Mutating a minibinder against a DUF1573 domain-containing protein

The target was a DUF1573 domain-containing protein from Carboxylicivirga.

Target sequence: MRIILVSLLLLAGLTQCTQKRARSVNSSTEGKGKLEFTELSFNFGELSQGDVVGHRFQVINRGTGAAVIQKADKGCGCTDVIFPKKPINPQDTAYVEIIFDSNGWFGRQVKQVVIVANDSIKRHELLVWANIK

Starting minibinder sequence: DEYDFFFKLGDYAYKSQDRYSFAMILRYLKSKLSESLDGGISDEERRFYLRLYIRFRRLYLARFQRQ

All structures and outcomes described here were predicted by computation, and none was measured in an experiment.

The first round made L29I/S34E/L50R in the starting design, the initial reference. On binder helix 2, Leu29 had no steady target contact and Ser34 hydrogen-bonded to the backbone of target Phe83, while Leu50 on helix 3 only grazed target Ile99. Under these mutations, predicted affinity went up, and the variant became the reference. Ile29 stayed off the interface, but Glu34 lay against target Ile82 and formed a salt bridge with Lys85. Arg50 stretched across target Val53, Gly54 and Ile99 and paired with Glu97. The new charge pairs plausibly outweighed a lost bridge from binder Asp38 to target Lys86, although this round could not apportion the credit.

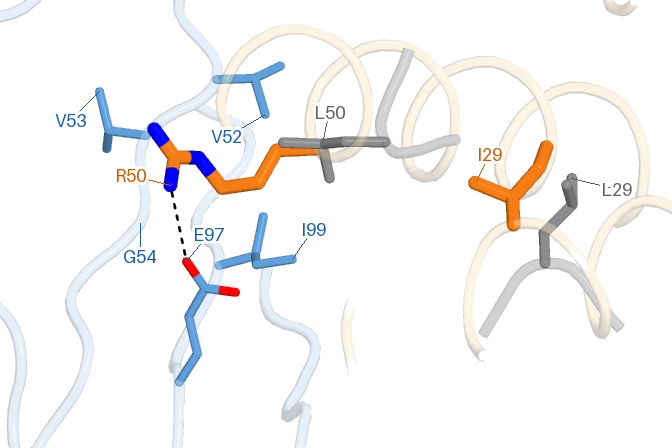
L50R and L29I, with old side chains in gray, new ones in orange, and target Val52, Val53, Gly54, Glu97 and Ile99 in blue. These views use one predicted model apiece and draw its polar contacts as dashes; the text goes by what most predictions agree on, which may be fewer bonds.

E34M/D38E/G39A changed helix 2 and the loop after it. Binder Glu34 had paired with target Lys85, Asp38 had rested on target Tyr95, and Gly39 had brushed target Arg56. This binder was expected to bind far less avidly than the reference and was dropped. No reliable pose emerged, so there were no new contacts to read. Losing the charge pair or restricting the loop by replacing its glycine might have contributed.

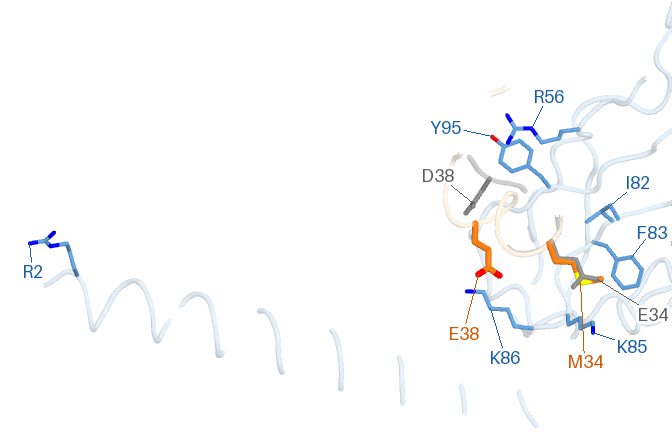
E34M and D38E, shown with target residues including Arg56, Ile82, Lys85, Lys86 and Tyr95.

L52Y replaced a helix 3 leucine that made no lasting contact with the target. The mutation had an essentially neutral influence on modelled binding and was not kept. The tyrosine found no partner either, which probably explained why its ring and hydroxyl mattered so little.

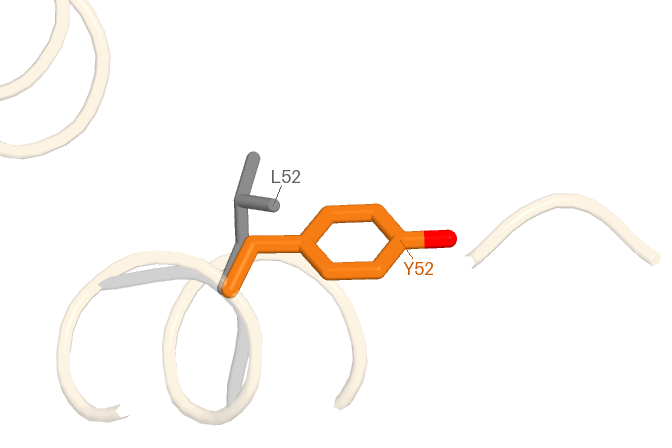
L52Y on the binder, with no target residue near enough to draw.

L33M/D38Q/R50Y altered binder Leu33, which sat against target Ile82, Asp38, which touched target Tyr95, and Arg50, the partner of target Glu97. Predicted recognition of the target was far poorer in this variant, and the reference stood. Met33 kept the contact with target Ile82, and Gln38 hydrogen-bonded to the target backbone at Lys86 and Pro87. Tyr50 lay on target Glu97 and Ile99 but had no charge to offer the glutamate. That missing salt bridge was a reasonable suspect, though the other mutations could not be cleared.

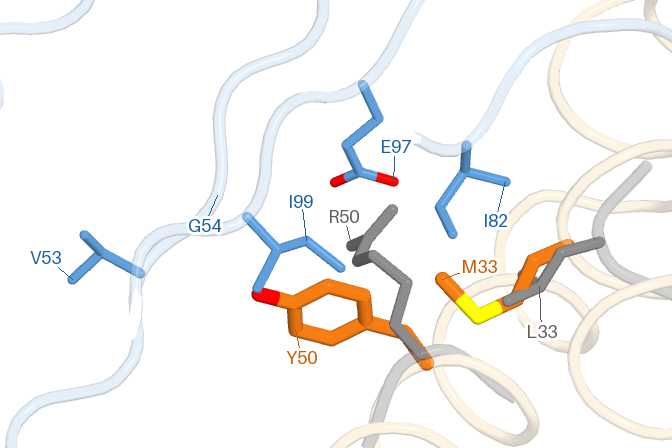
R50Y and L33M near target Ile82, Glu97 and Ile99, with the old binder laid onto the new pose.

R58L exchanged a helix 3 arginine that formed a salt bridge with target Asp101 and leaned on Asn103. The computed consequence for complex formation was a loss, so Arg58 stayed. Leu58 hardly reached target Asp101, which suggested that this position needed a long, positively charged side chain to engage the carboxylate.

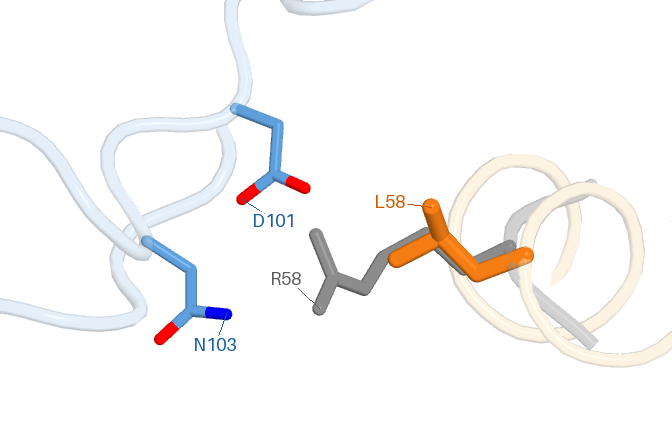
R58L beside target Asp101 and Asn103.

D43E/R50H/I54K lay entirely on helix 3. Binder Asp43 had skimmed target Arg56, Arg50 had bridged to target Glu97, and Ile54 had nestled among target Val52, Ile99 and Asp101. Predicted affinity fell sharply, and the mutations were discarded. The binder could not be placed with confidence, leaving only chemical inference. Histidine is shorter than arginine and mostly neutral, and lysine would have brought a charge to a partly hydrophobic patch.

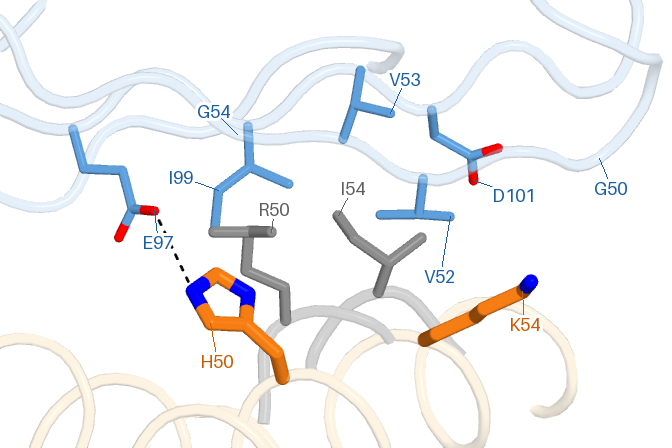
R50H and I54K, shown with target residues including Val52, Glu97, Ile99 and Asp101.

I54M changed only the binder isoleucine that contacted target Val52, Ile99 and Asp101. The resulting binder was predicted to bind more avidly than the reference and took its place. Met54 held those contacts and extended to target Thr79 and Asp80, while binder Arg57 settled against Asp80 as well. The longer, unbranched side chain probably followed the surface of the target strands better than isoleucine could.

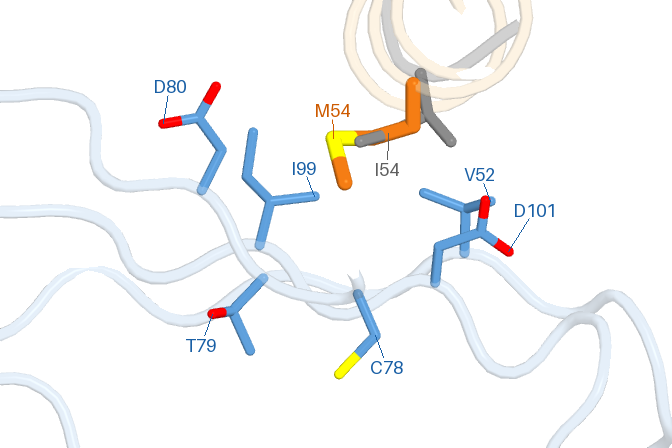
I54M among target Val52, Cys78, Thr79, Asp80, Ile99 and Asp101.

Y53L/R55M/R57K came next on helix 3. Binder Tyr53 had hydrogen-bonded to target Asp80, and Arg55 had no regular partner. Arg57 had combined a salt bridge to target Asp80 with a hydrogen bond to the backbone of Gly77. Together the mutations disfavored modelled binding and were set aside. Leu53 still touched target Asp80 and Lys57 still paired with it, but both hydrogen bonds disappeared, and binder Met54 lost its reach to target Thr79 and Asp80. Met55 remained out of contact. Keeping the charge pair was apparently not enough to preserve this polar network.

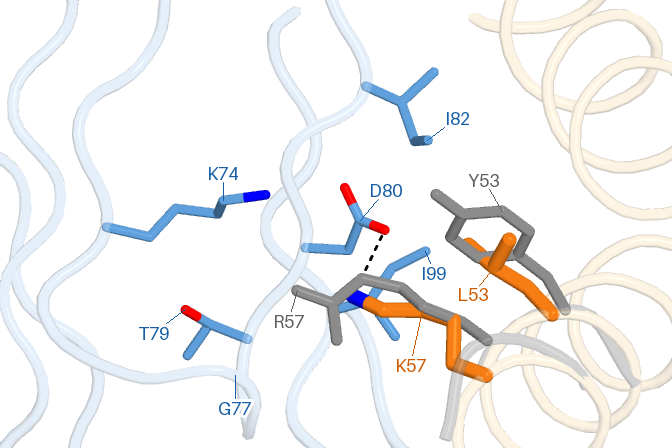
R57K and Y53L, shown with target residues including Lys74, Gly77, Thr79 and Asp80.

R50F was a lone mutation of the binder arginine that lay over target Gly54 and Ile99 and paired with Glu97. Computed recognition was far poorer than in the reference, which was retained. Phe50 made hydrophobic contact with target Val52 and Ile99, but the salt bridge was gone, and several other contacts slipped, including binder Asp38 against target Tyr95. An aromatic ring seemed a poor substitute for the charge.

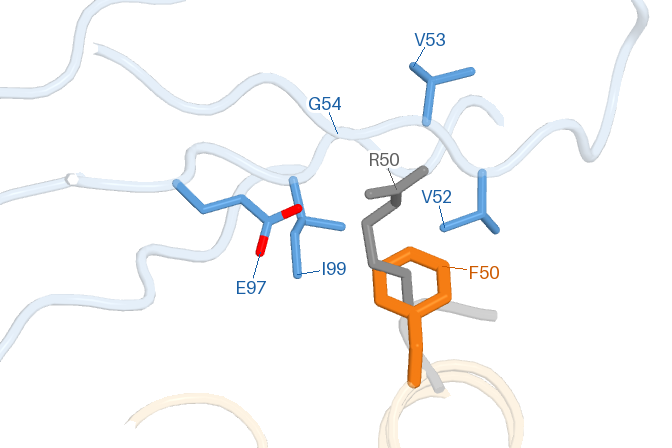
R50F with target Val52, Val53, Gly54, Glu97 and Ile99.

R50L returned that same partner of target Glu97 to its starting identity. The predicted result for complex formation was a loss, and Arg50 was kept. Leu50 touched target Glu97 and Ile99 without any charge pairing. Leucine cost less than phenylalanine, perhaps because it was easier to accommodate, but both results pointed to the salt bridge and suggested that L50R had contributed to the first round's gain.

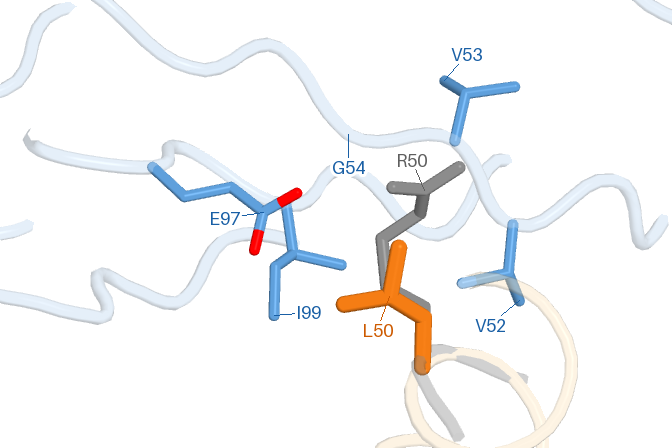
R50L with target Val52, Val53, Gly54, Glu97 and Ile99.

S36T added a methyl group at the end of helix 2, where the serine had only glancing contact with target Arg56. Predicted affinity held about steady, and the reference was unchanged. Thr36 made the same marginal contact, so the extra methyl presumably had little to act on.

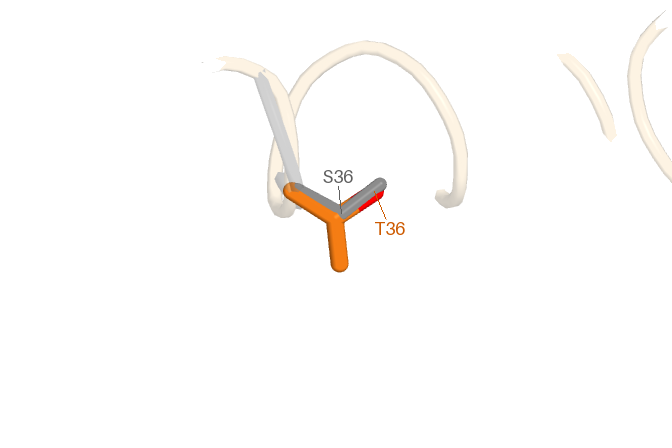
S36T on the binder, with no target residue within drawing range.

R50Y/M54F/R57K replaced binder Arg50, paired with target Glu97, Met54, spread over the target patch around Val52 and Ile99, and Arg57, bound to target Gly77 and Asp80. This binder was expected to bind less avidly than the reference and was not carried forward. Tyr50 hydrogen-bonded to target Glu97, and Phe54 made broad contact that took in target Cys78 and Phe100. Lys57 kept the bond to target Gly77 but let go of Asp80. The added aromatic packing apparently did not repay the salt bridges lost at binder positions 50 and 57.

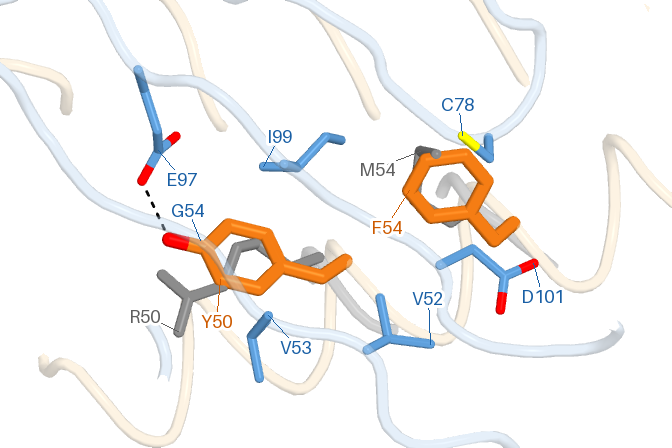
M54F and R50Y, shown with target residues including Val52, Cys78, Glu97, Ile99 and Asp101.

M54R/R57L/R58K rearranged the charges on helix 3. Binder Met54 had covered target Val52 and Ile99, while Arg57 and Arg58 had paired with target Asp80 and Asp101, respectively. The combination disfavored predicted binding and was rejected. Arg54 took over the hydrogen bond to target Gly77 and bridged both aspartates, and Lys58 kept its pairing with target Asp101. However, Arg54 did not cover target Ile99, Leu57 scarcely met target Asp80, and binder Tyr53 lost its hydrogen bond. One arginine probably could not do the work of both Met54 and Arg57.

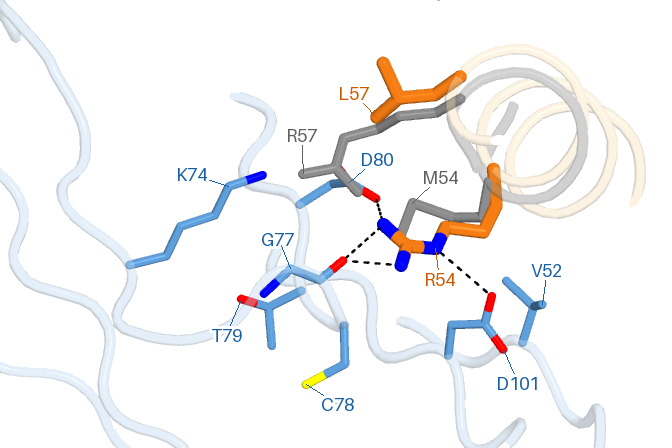
M54R and R57L, shown with target residues including Val52, Gly77, Asp80 and Asp101.

L37D fell in the binder loop between helices 2 and 3. Leu37 had sat among target Arg56, Ile82, Phe83, Pro84 and Tyr95, with its backbone hydrogen-bonded to Arg56. Modelled recognition was far poorer than in the reference, and the leucine stayed. Asp37 gained a salt bridge with target Arg56 but gave up all of that packing and the backbone bond. The leucine appeared to be a hydrophobic anchor that a charge pair could not replace.

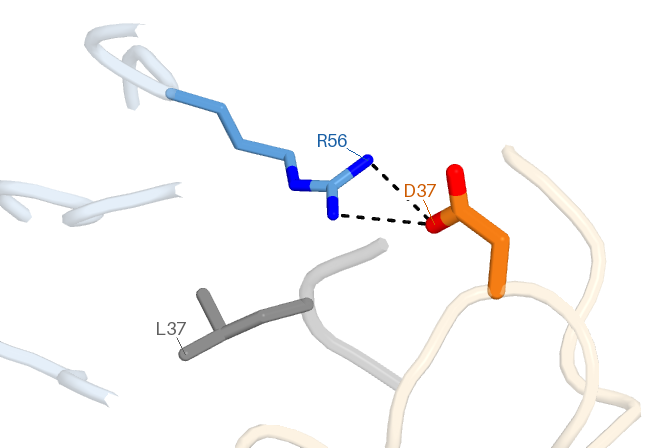
L37D beside target Arg56, with the old binder superimposed on the new pose.

K30I replaced a helix 2 lysine that rested on target Ile82. For complex formation, the computed effect was a loss, and Lys30 was retained. Ile30 touched the same target residue, while binder Leu37 lost its packing against target Arg56. The contacts did not clearly explain the result. Lys30 had paired with target Asp80 in the starting design and some variants, so its charge may have helped even without a steady bridge.

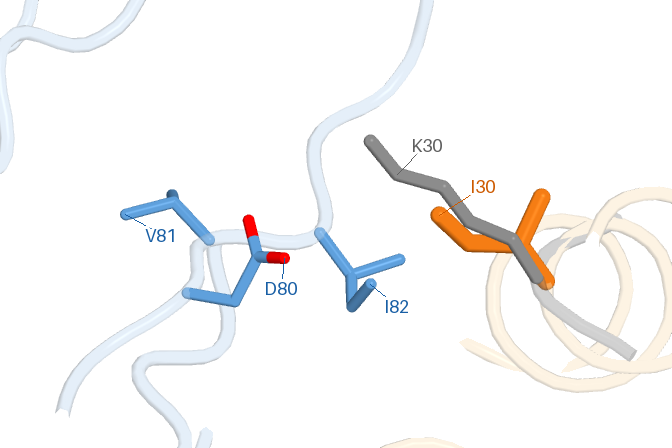
K30I near target Asp80, Val81 and Ile82.

Q17A shortened a binder loop glutamine that had no consistent contact with the target. Predicted affinity stayed about level, and the mutation was not adopted. Ala17 was likewise off the interface, and a lost contact between binder Met54 and target Thr79 seemed to cost little.

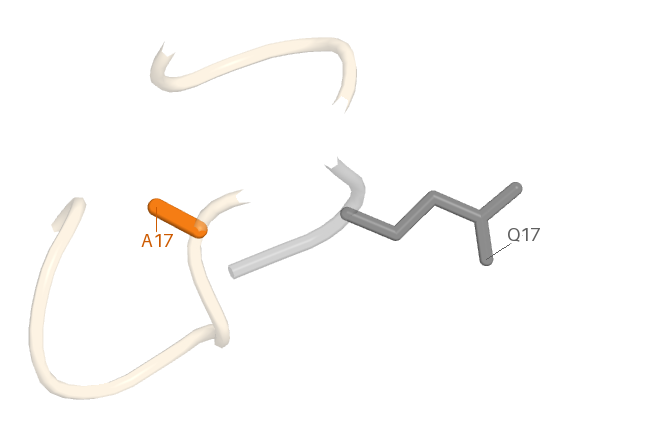
Q17A with the old binder overlaid on the new pose and no target residue close enough to show.

The best design overall was L29I/S34E/L50R/I54M, which was predicted to bind far better than the starting design and had a confidently modelled interface.

Final sequence: DEYDFFFKLGDYAYKSQDRYSFAMILRYIKSKLEESLDGGISDEERRFYRRLYMRFRRLYLARFQRQ

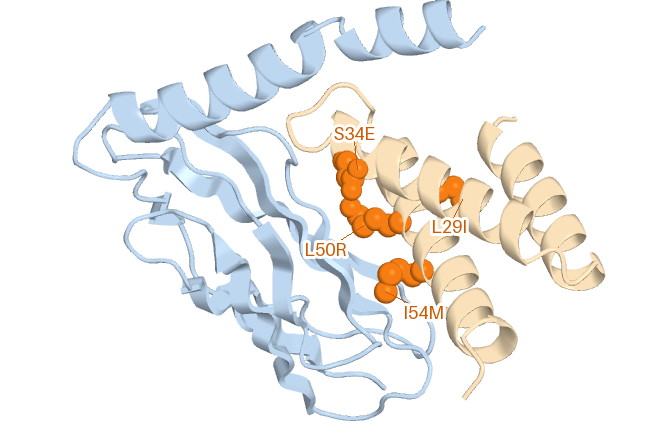
The whole final complex, with the target in pale blue, the binder in pale orange and the L29I/S34E/L50R/I54M side chains as orange spheres.

The predictions favored a binder that met the target's acidic strands with arginines along helix 3: Arg50 for target Glu97, Arg57 for target Asp80 and the Gly77 backbone, and Arg58 for target Asp101. Single mutations supported positions 50 and 58, whereas the case for Arg57 and the hydrogen-bonding Tyr53 rested on combined changes. Among these polar residues, position 54 did best with a flexible, hydrophobic methionine over target Val52 and Ile99.

Elsewhere, the predictions favored a hydrophobic Leu37 against target Ile82, Phe83, Pro84 and Tyr95, and a lysine at binder position 30. Binder Leu33 added packing and Glu34 paired with target Lys85, though neither was tested alone. The changes to avoid were putting an acid in place of Leu37 and trading the interface arginines or Lys30 for aliphatic or aromatic side chains. Mutations at binder positions 17, 36 and 52, which had little or no target contact, offered no predicted benefit.